# Designing a minibinder for a DUF1249 domain-containing protein

The binder covers a mixed surface of this DUF1249 domain-containing protein: helices bearing aromatic and charged side chains, neighbouring strands with nonpolar ones, and loops rich in acidic residues.

Target sequence: MDIEDNFLKSLYTQHNPKTYSEVSALFELNYQKILELLPTLKEITRDSVIYHDNEQDLYLFVEERTPYTGTFILTHILALESGAINRPDIKFKVFFDAKLLEVLSVCNESTLNNSHPYLAQCSDMNIQWELNTFMEKWLDYCLDKYQGRLWQTL

Starting binder, 88 residues: MRKPKKPTKSIAKWLAWRLVFFDYVLGPLIDALESARQDYKKFSKESLEVLYEALEEELEGNPDDEDLREVIREHMEVVREIIEEKSQ

Backbone model:
């Protein structure tokens, strides 16, 4: 997969308004993809990681669990210049009974301070489409690099 | 946890795309360009040069979306300024 060729094409929605049905189909698609990456997600209650010798390590943080839902963060922990650390977090909620994944926020932990929280809870279908399209591409990247690898509890 | 690793080339491009995405989607609601500037300052000069080239490619790949193009150009200028600063 050539990520560079498709880098910003998903921003097309500014010119093609999205319906609830289209956005809901994307939630369903991303649910299927997260289960391909994490087949045991429904049973996961503790932070987990895939260690990789040649790529970044992939982290899953568990923020909240109920019997029917989970709130998670999928991210890397990156060393930048001068000891700075960057986490390109994507926070998402999974509804296991409805089989949906919805992005809650796309936040950078380092200097993109959450003092102005990303408006992932906005009801605008175009914003929801963009956030979840970003998640779709992120999940495709994760599947390409990490599918089939062992998740270890932290 | 293992010691954090420096970004790979592919991840550096995803980080740049994420910063442009925040600005393009949410820019009217937050000061996303200034936040992105602080993040760009943390990258090595070599990574910033890769990011600048990637942004040029995205600009060329999006000829009809002037709002997106303006966001990309603003980010390119910020990256260029920081490259110059790190070249001192």
């Amino acid at each position: 997969m050539d990520i560079e060729d498709n880098f910003l094409k998903s921003l097309y929605t500014q010119h093609n308004p999205k319906t609830y049905s289209e956005v809901s189909a994307l939630f369903e698609l991303n649910y299927q993809k997260i289960l391909e990456l994490l087949p045991t997600l429904k049973e996961i209650t503790r932070d987990s990681v895939i260690y990789h010798d040649n790529e970044q390590d992939l982290y899953l943080f568990v923020e909240e669990r109920t019997p029917y839902t989970g709130t998670f963060i999928l991210t890397h922990i990156l060393a930048l210049e001068s000891g700075a650390i960057n986490r390109p977090d994507i926070k998402f909620k999974v509804f296991f009974d409805a089989k949906l994944l919805e992005v809650l926020s796309v936040c950078n932990e380092s200097t993109l301070n959450n003092s102005h929280p990303y408006l992932a809870q906005c009801s605008d279908m175009n914003i929801q489409w963009e956030l979840n399209t970003f998640m779709e591409k992120w999940l495709d990247y994760c599947l390409d690099k990490y599918q089939g690898r062992l998740w270890q509890t932290l | 946890m293992r010691k954090p690793k420096k970004p790979t080339k592919s991840i550096a491009k995803w980080l740049a795309w994420r910063l442009v995405f925040f600005d393009y989607v949410l820019g009217p609601l937050i000061d996303a360009l200034e936040s992105a500037r602080q993040d760009y300052k943390k990258f090595s000069k070599e990574s910033l040069e890769v990011l600048y080239e990637a942004l040029e490619e995205e600009l060329e790949g999006n000829p009809d979306d002037e709002d997106l193009r303006e966001v990309i150009r603003e980010h390119m200028e910020v990256v260029r300024e920081i490259i110059e600063e790190k070249s001192q």

All structures and binding effects here are computed predictions, and experiments might show otherwise. Each mutant is made from and compared with the template, the best design so far.

## Helix 2 and the adjoining loop

Q: Binder K42, in helix 2, rests against target L80 and T111 and shares a backbone hydrogen bond with E81. What does K42→L do?

A: The mutant underperforms in silico and is set aside. It cannot be reliably placed on the target, so the cause is unclear.

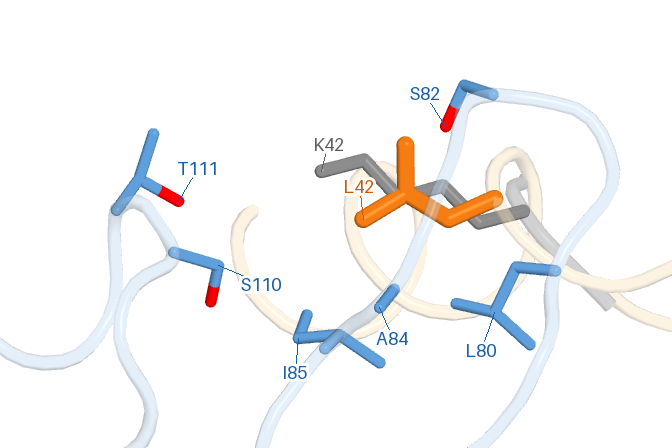
K42→L near target L80, I85 and T111, with the old side chain gray, the new one orange and target residues blue. Here and below, any dashes link polar atoms that lie close in one sampled model; some don't hold up in repeat predictions, and the text doesn't count them.

Q: Binder D39, on the same helix, hydrogen-bonds to target N108, S110 and T111. How does D39→H fare?

A: A weaker binder is expected, and D39 stays. No dependable pose emerges, but a small carboxylate may suit these polar partners better than a histidine ring.

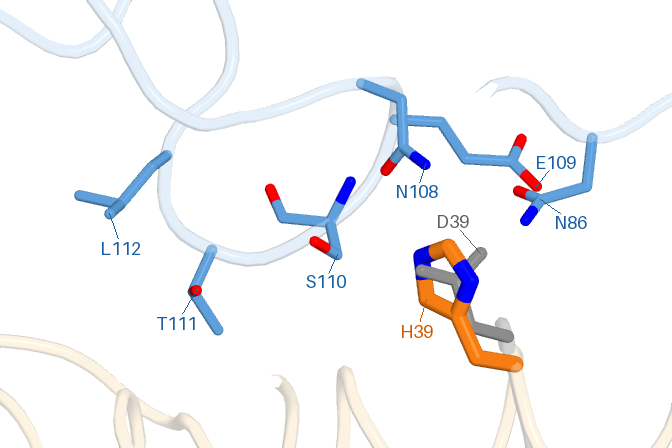
D39→H beside target N108, S110 and T111.

Q: Binder S44, in the following loop, only grazes target E81. What comes of S44→A?

A: It underperforms the template in silico, so serine remains. The mutant's placement is uncertain, and such a marginal contact does not explain the result.

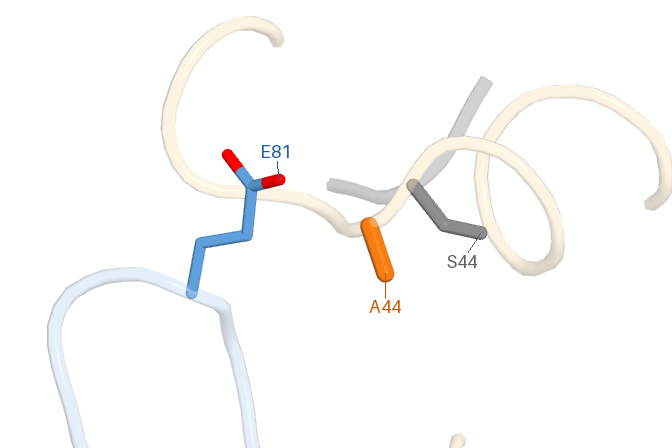
S44→A next to target E81.

## Helix 1 and its flanking contacts

Q: Binder K6, in the opening loop, hydrogen-bonds through its backbone to target Q56, while binder V25, in helix 1, touches target E130. What happens with K6→P and V25→R together?

A: The pair outperforms in silico and becomes the template. P6 keeps the backbone bond, and R25 adds a salt bridge to target E130. The binder shifts, bringing its L15 and D39 to target R87 while L15 and R18 give up interactions with target P88. Charge pairing and a stiffer loop could each help, but neither replacement is tested alone.

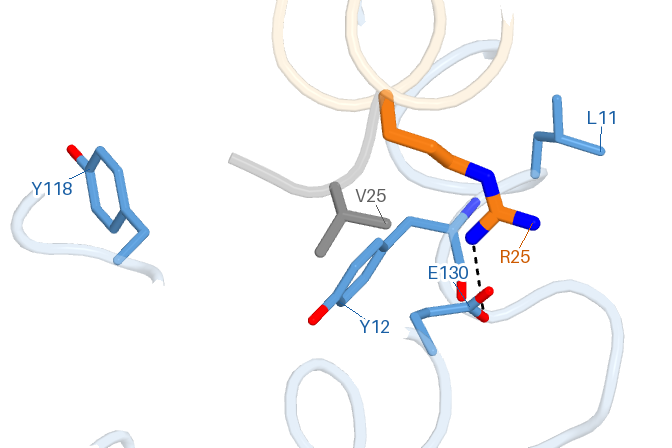
V25→R among target L11, Y12, Y118 and E130.

Q: Binder W14, in helix 1, lies against target F134, K137 and Y141. What is the effect of W14→F?

A: This mutant is expected to be a stronger binder and is carried forward. F14 retains target F134 and K137 and exchanges Y141 for P88 and W138. The smaller ring probably settles more readily into this largely nonpolar patch.

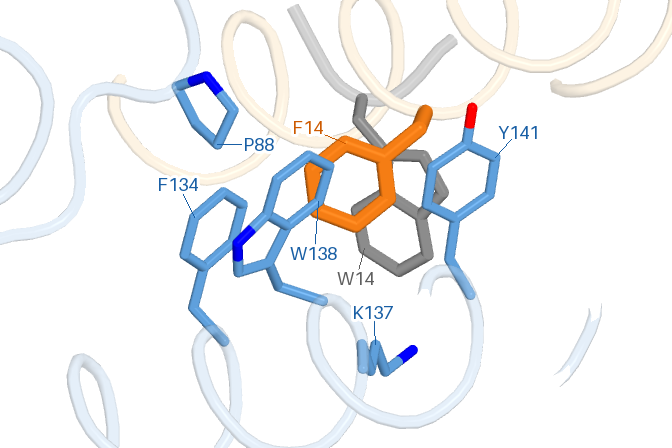
W14→F with target P88, F134, K137, W138 and Y141.

Q: Binder F21, in helix 1, brushes target E130, and binder F43, in the loop after helix 2, covers target L78 and L80. How do F21→L and F43→D fare together?

A: They underperform by a wide margin in silico, and both phenylalanines stay. There is no trustworthy pose to inspect. Placing a carboxylate against leucines is plausibly costly, though F21→L may share the blame.

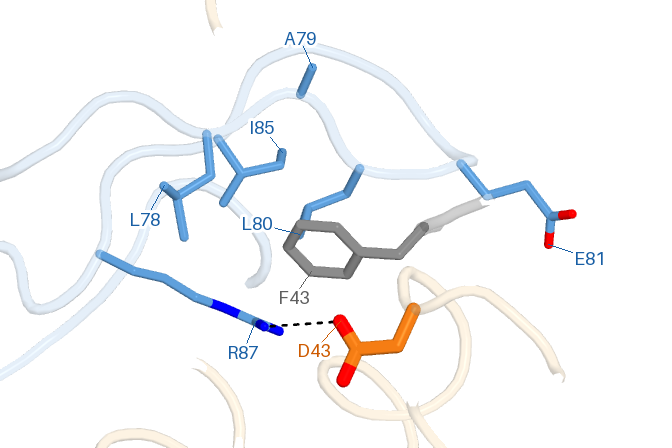
F43→D near target L78, L80 and R87.

Q: Binder F22, in helix 1, contacts target V106 and L131. What follows from F22→L?

A: Binding is predicted to be weaker, so the template holds. L22 touches target L112 instead, suggesting that leucine cannot span the space the ring fills.

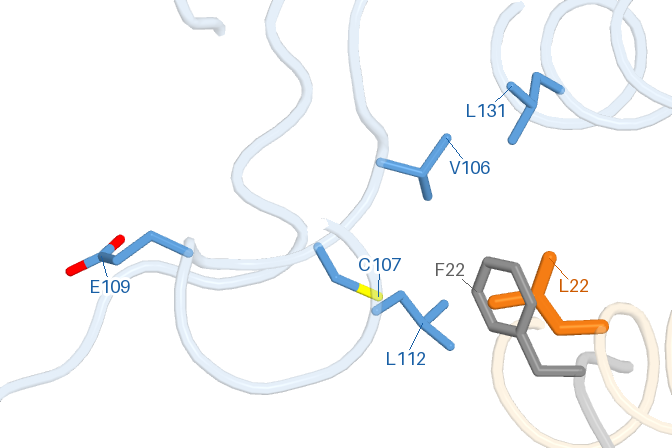
F22→L beside target V106, L112 and L131.

Q: Binder F14 sits among target P88, F134, K137 and W138. How does F14→M compare?

A: Methionine underperforms in silico and is dropped. It keeps most partners but trades target P88 for Y141. A flexible chain may fill this site less snugly than a flat, rigid ring.

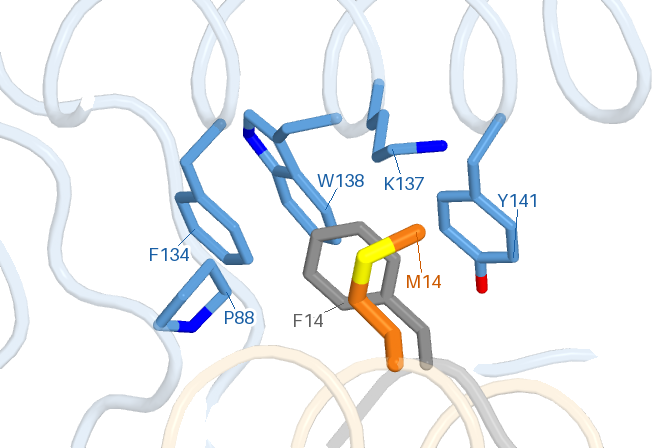
F14→M amid target P88, F134, W138 and Y141.

Q: Binder R18, in helix 1, leans on target F134. Binder K42 touches target L80, bonds to the E81 backbone and lies near the like-charged R87. What do R18→P and K42→L do together?

A: The mutant performs about the same in silico, and the template is unchanged. P18 meets target C107 and F134, while L42 keeps only target L80. Relief of charge repulsion might offset lost hydrogen bonds or helix strain from proline, but the effects cannot be separated.

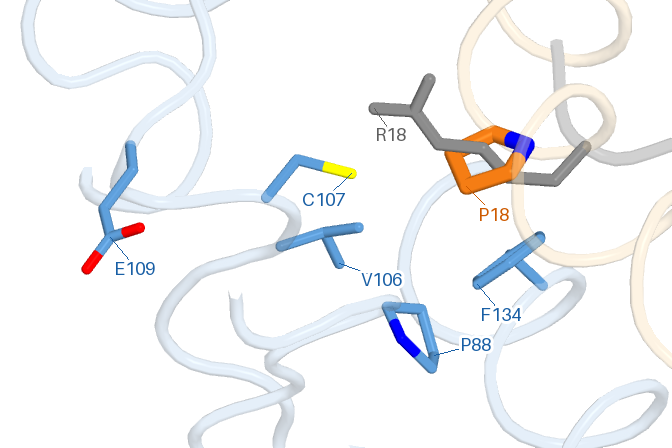
R18→P near target V106, C107 and F134.

## The opening loop and the aromatic face

Q: Binder K5, in the opening loop, hydrogen-bonds to the backbone of target H52, E55 and A79, and binder F22 meets target V106 and L131. What results from K5→R with F22→L?

A: The combination is expected to be a weaker binder and is not kept. R5 adds a bond to the target's D53 backbone and a salt bridge to D57, but L22 has no lasting partner. Since F22→L also underperforms alone, arginine need not be at fault.

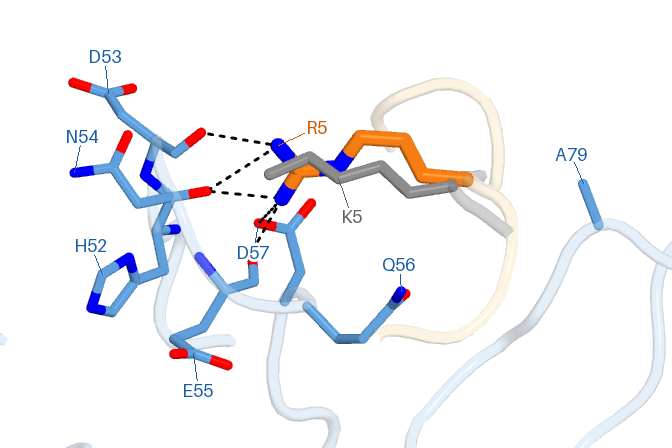
K5→R alongside target H52, D53, E55, D57 and A79.

Q: Binder F14 still nestles against target P88, F134, K137 and W138. What about F14→Y?

A: Tyrosine underperforms in silico, leaving F14 in place. Y14 contacts target I3, W138 and Y141, losing the other partners. Its hydroxyl may be hard to bury, pushing the ring elsewhere.

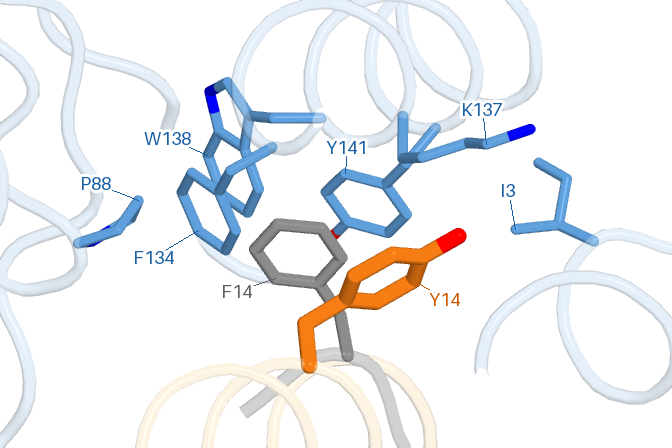
F14→Y with target I3, P88, F134, W138 and Y141.

Q: Binder K5 bonds to the target backbone at H52, E55 and A79, while binder R25 hydrogen-bonds to target H15 and pairs with E130. How do K5→N and R25→H fare?

A: A far weaker binder is expected, and neither replacement is kept. The bound arrangement is unresolved. Both replacements shorten a positive side chain and largely remove its charge, so either could loosen the hold on these acidic regions.

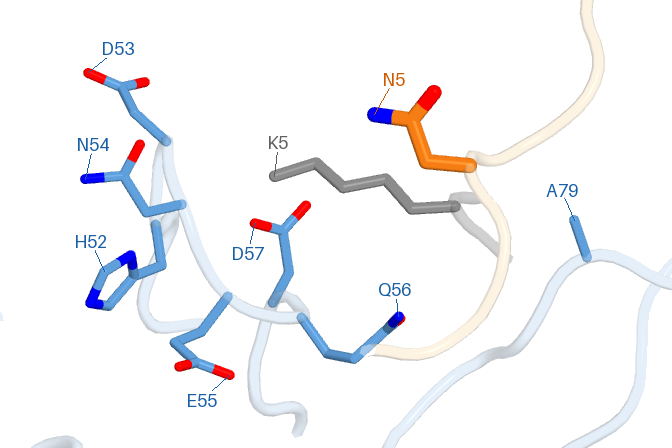
K5→N, laid onto the template's pose, near target H52, E55, D57 and A79.

## Helix 3 and the faces of helices 2 and 1

Q: Binder S47, in helix 3, has no persistent contact with the target. What does S47→D do?

A: It outperforms by a large margin in silico and becomes the template. D47 has no steady partner either. Elsewhere, binder M1, P7 and L26 gain contacts with target L154, L80 and E130, respectively, while others lapse. An effect on the binder's own fold is possible, but the contacts do not explain so large a gain.

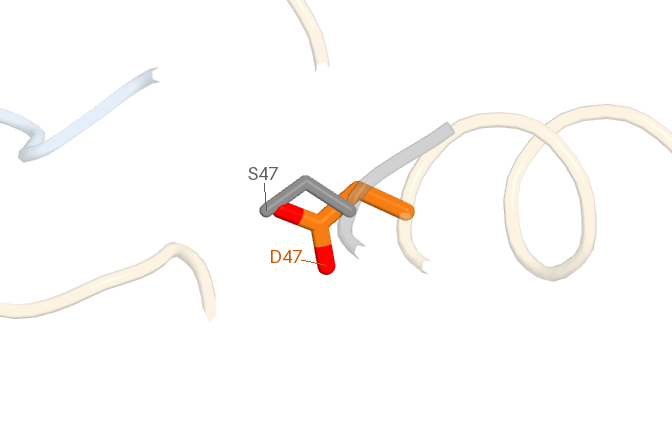
S47→D, with no target residue close enough to be drawn.

Q: Binder K42 now shares backbone bonds with target E81 and S82, touches S82 and remains near R87. How does K42→L fare in this setting?

A: It roughly matches the template in silico, so lysine stays. L42 retains only the backbone bond to target E81. The same replacement hurts the starting design, so its effect apparently depends on the surrounding sequence.

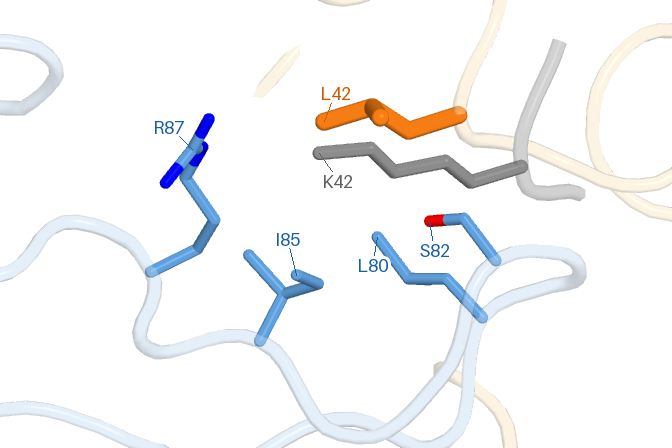
K42→L beside target L80, S82, I85 and R87.

Q: In helix 1, binder R18 touches target F134, and binder L26 touches target I127 and E130. What comes of R18→F with L26→F?

A: The mutant is expected to be a stronger binder, and both replacements are kept. F18 adds target V106, and F26 adds target L119 and L131, although binder F14 and F22 each give up some contact. Broader nonpolar coverage is a likely reason, with neither ring's share isolated.

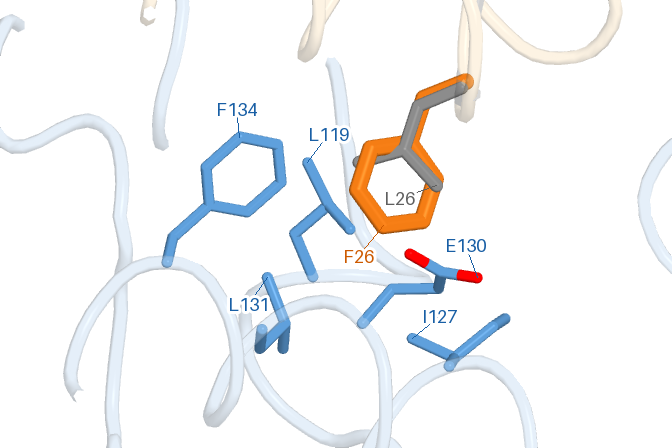
L26→F, with the old binder laid onto the new pose, among target L119, I127, E130 and L131.

## The whole interface

That mutant is the best design overall and far outperforms the start in silico. It carries K6→P, W14→F, R18→F, V25→R, L26→F and S47→D.

Final sequence: MRKPKPPTKSIAKFLAWFLVFFDYRFGPLIDALESARQDYKKFSKEDLEVLYEALEEELEGNPDDEDLREVIREHMEVVREIIEEKSQ

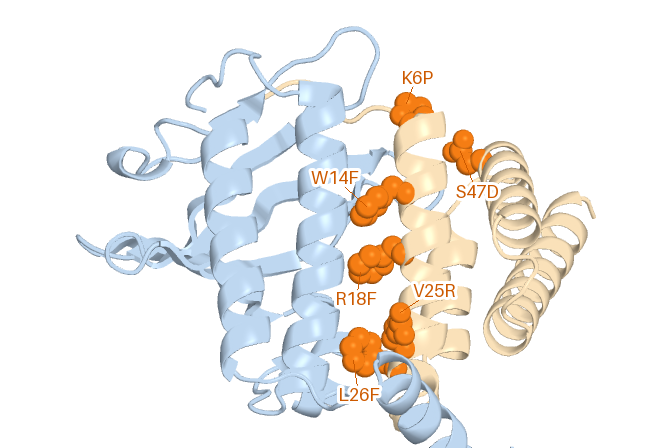
The final complex, with the target pale blue, the binder pale orange and side chains that differ from the start as orange spheres.

The predictions favor an aromatic face on binder helix 1, laid against the target's helices. Position 14 does best with phenylalanine, ahead of tryptophan, methionine and tyrosine, and position 22 prefers phenylalanine to leucine. Phenylalanines at 18 and 26 are favored as a pair.

Around that face, the favored binder has K5 at the target's acidic loop, R25 opposite target E130 (introduced together with P6), D39 near target R87 and F43 against target L80. Aspartate at binder position 47 and serine at 44 are preferred despite little direct contact. The predictions argue against histidine at 39, against shortening and neutralizing positions 5 and 25 together, and against combining leucine at 21 with aspartate at 43.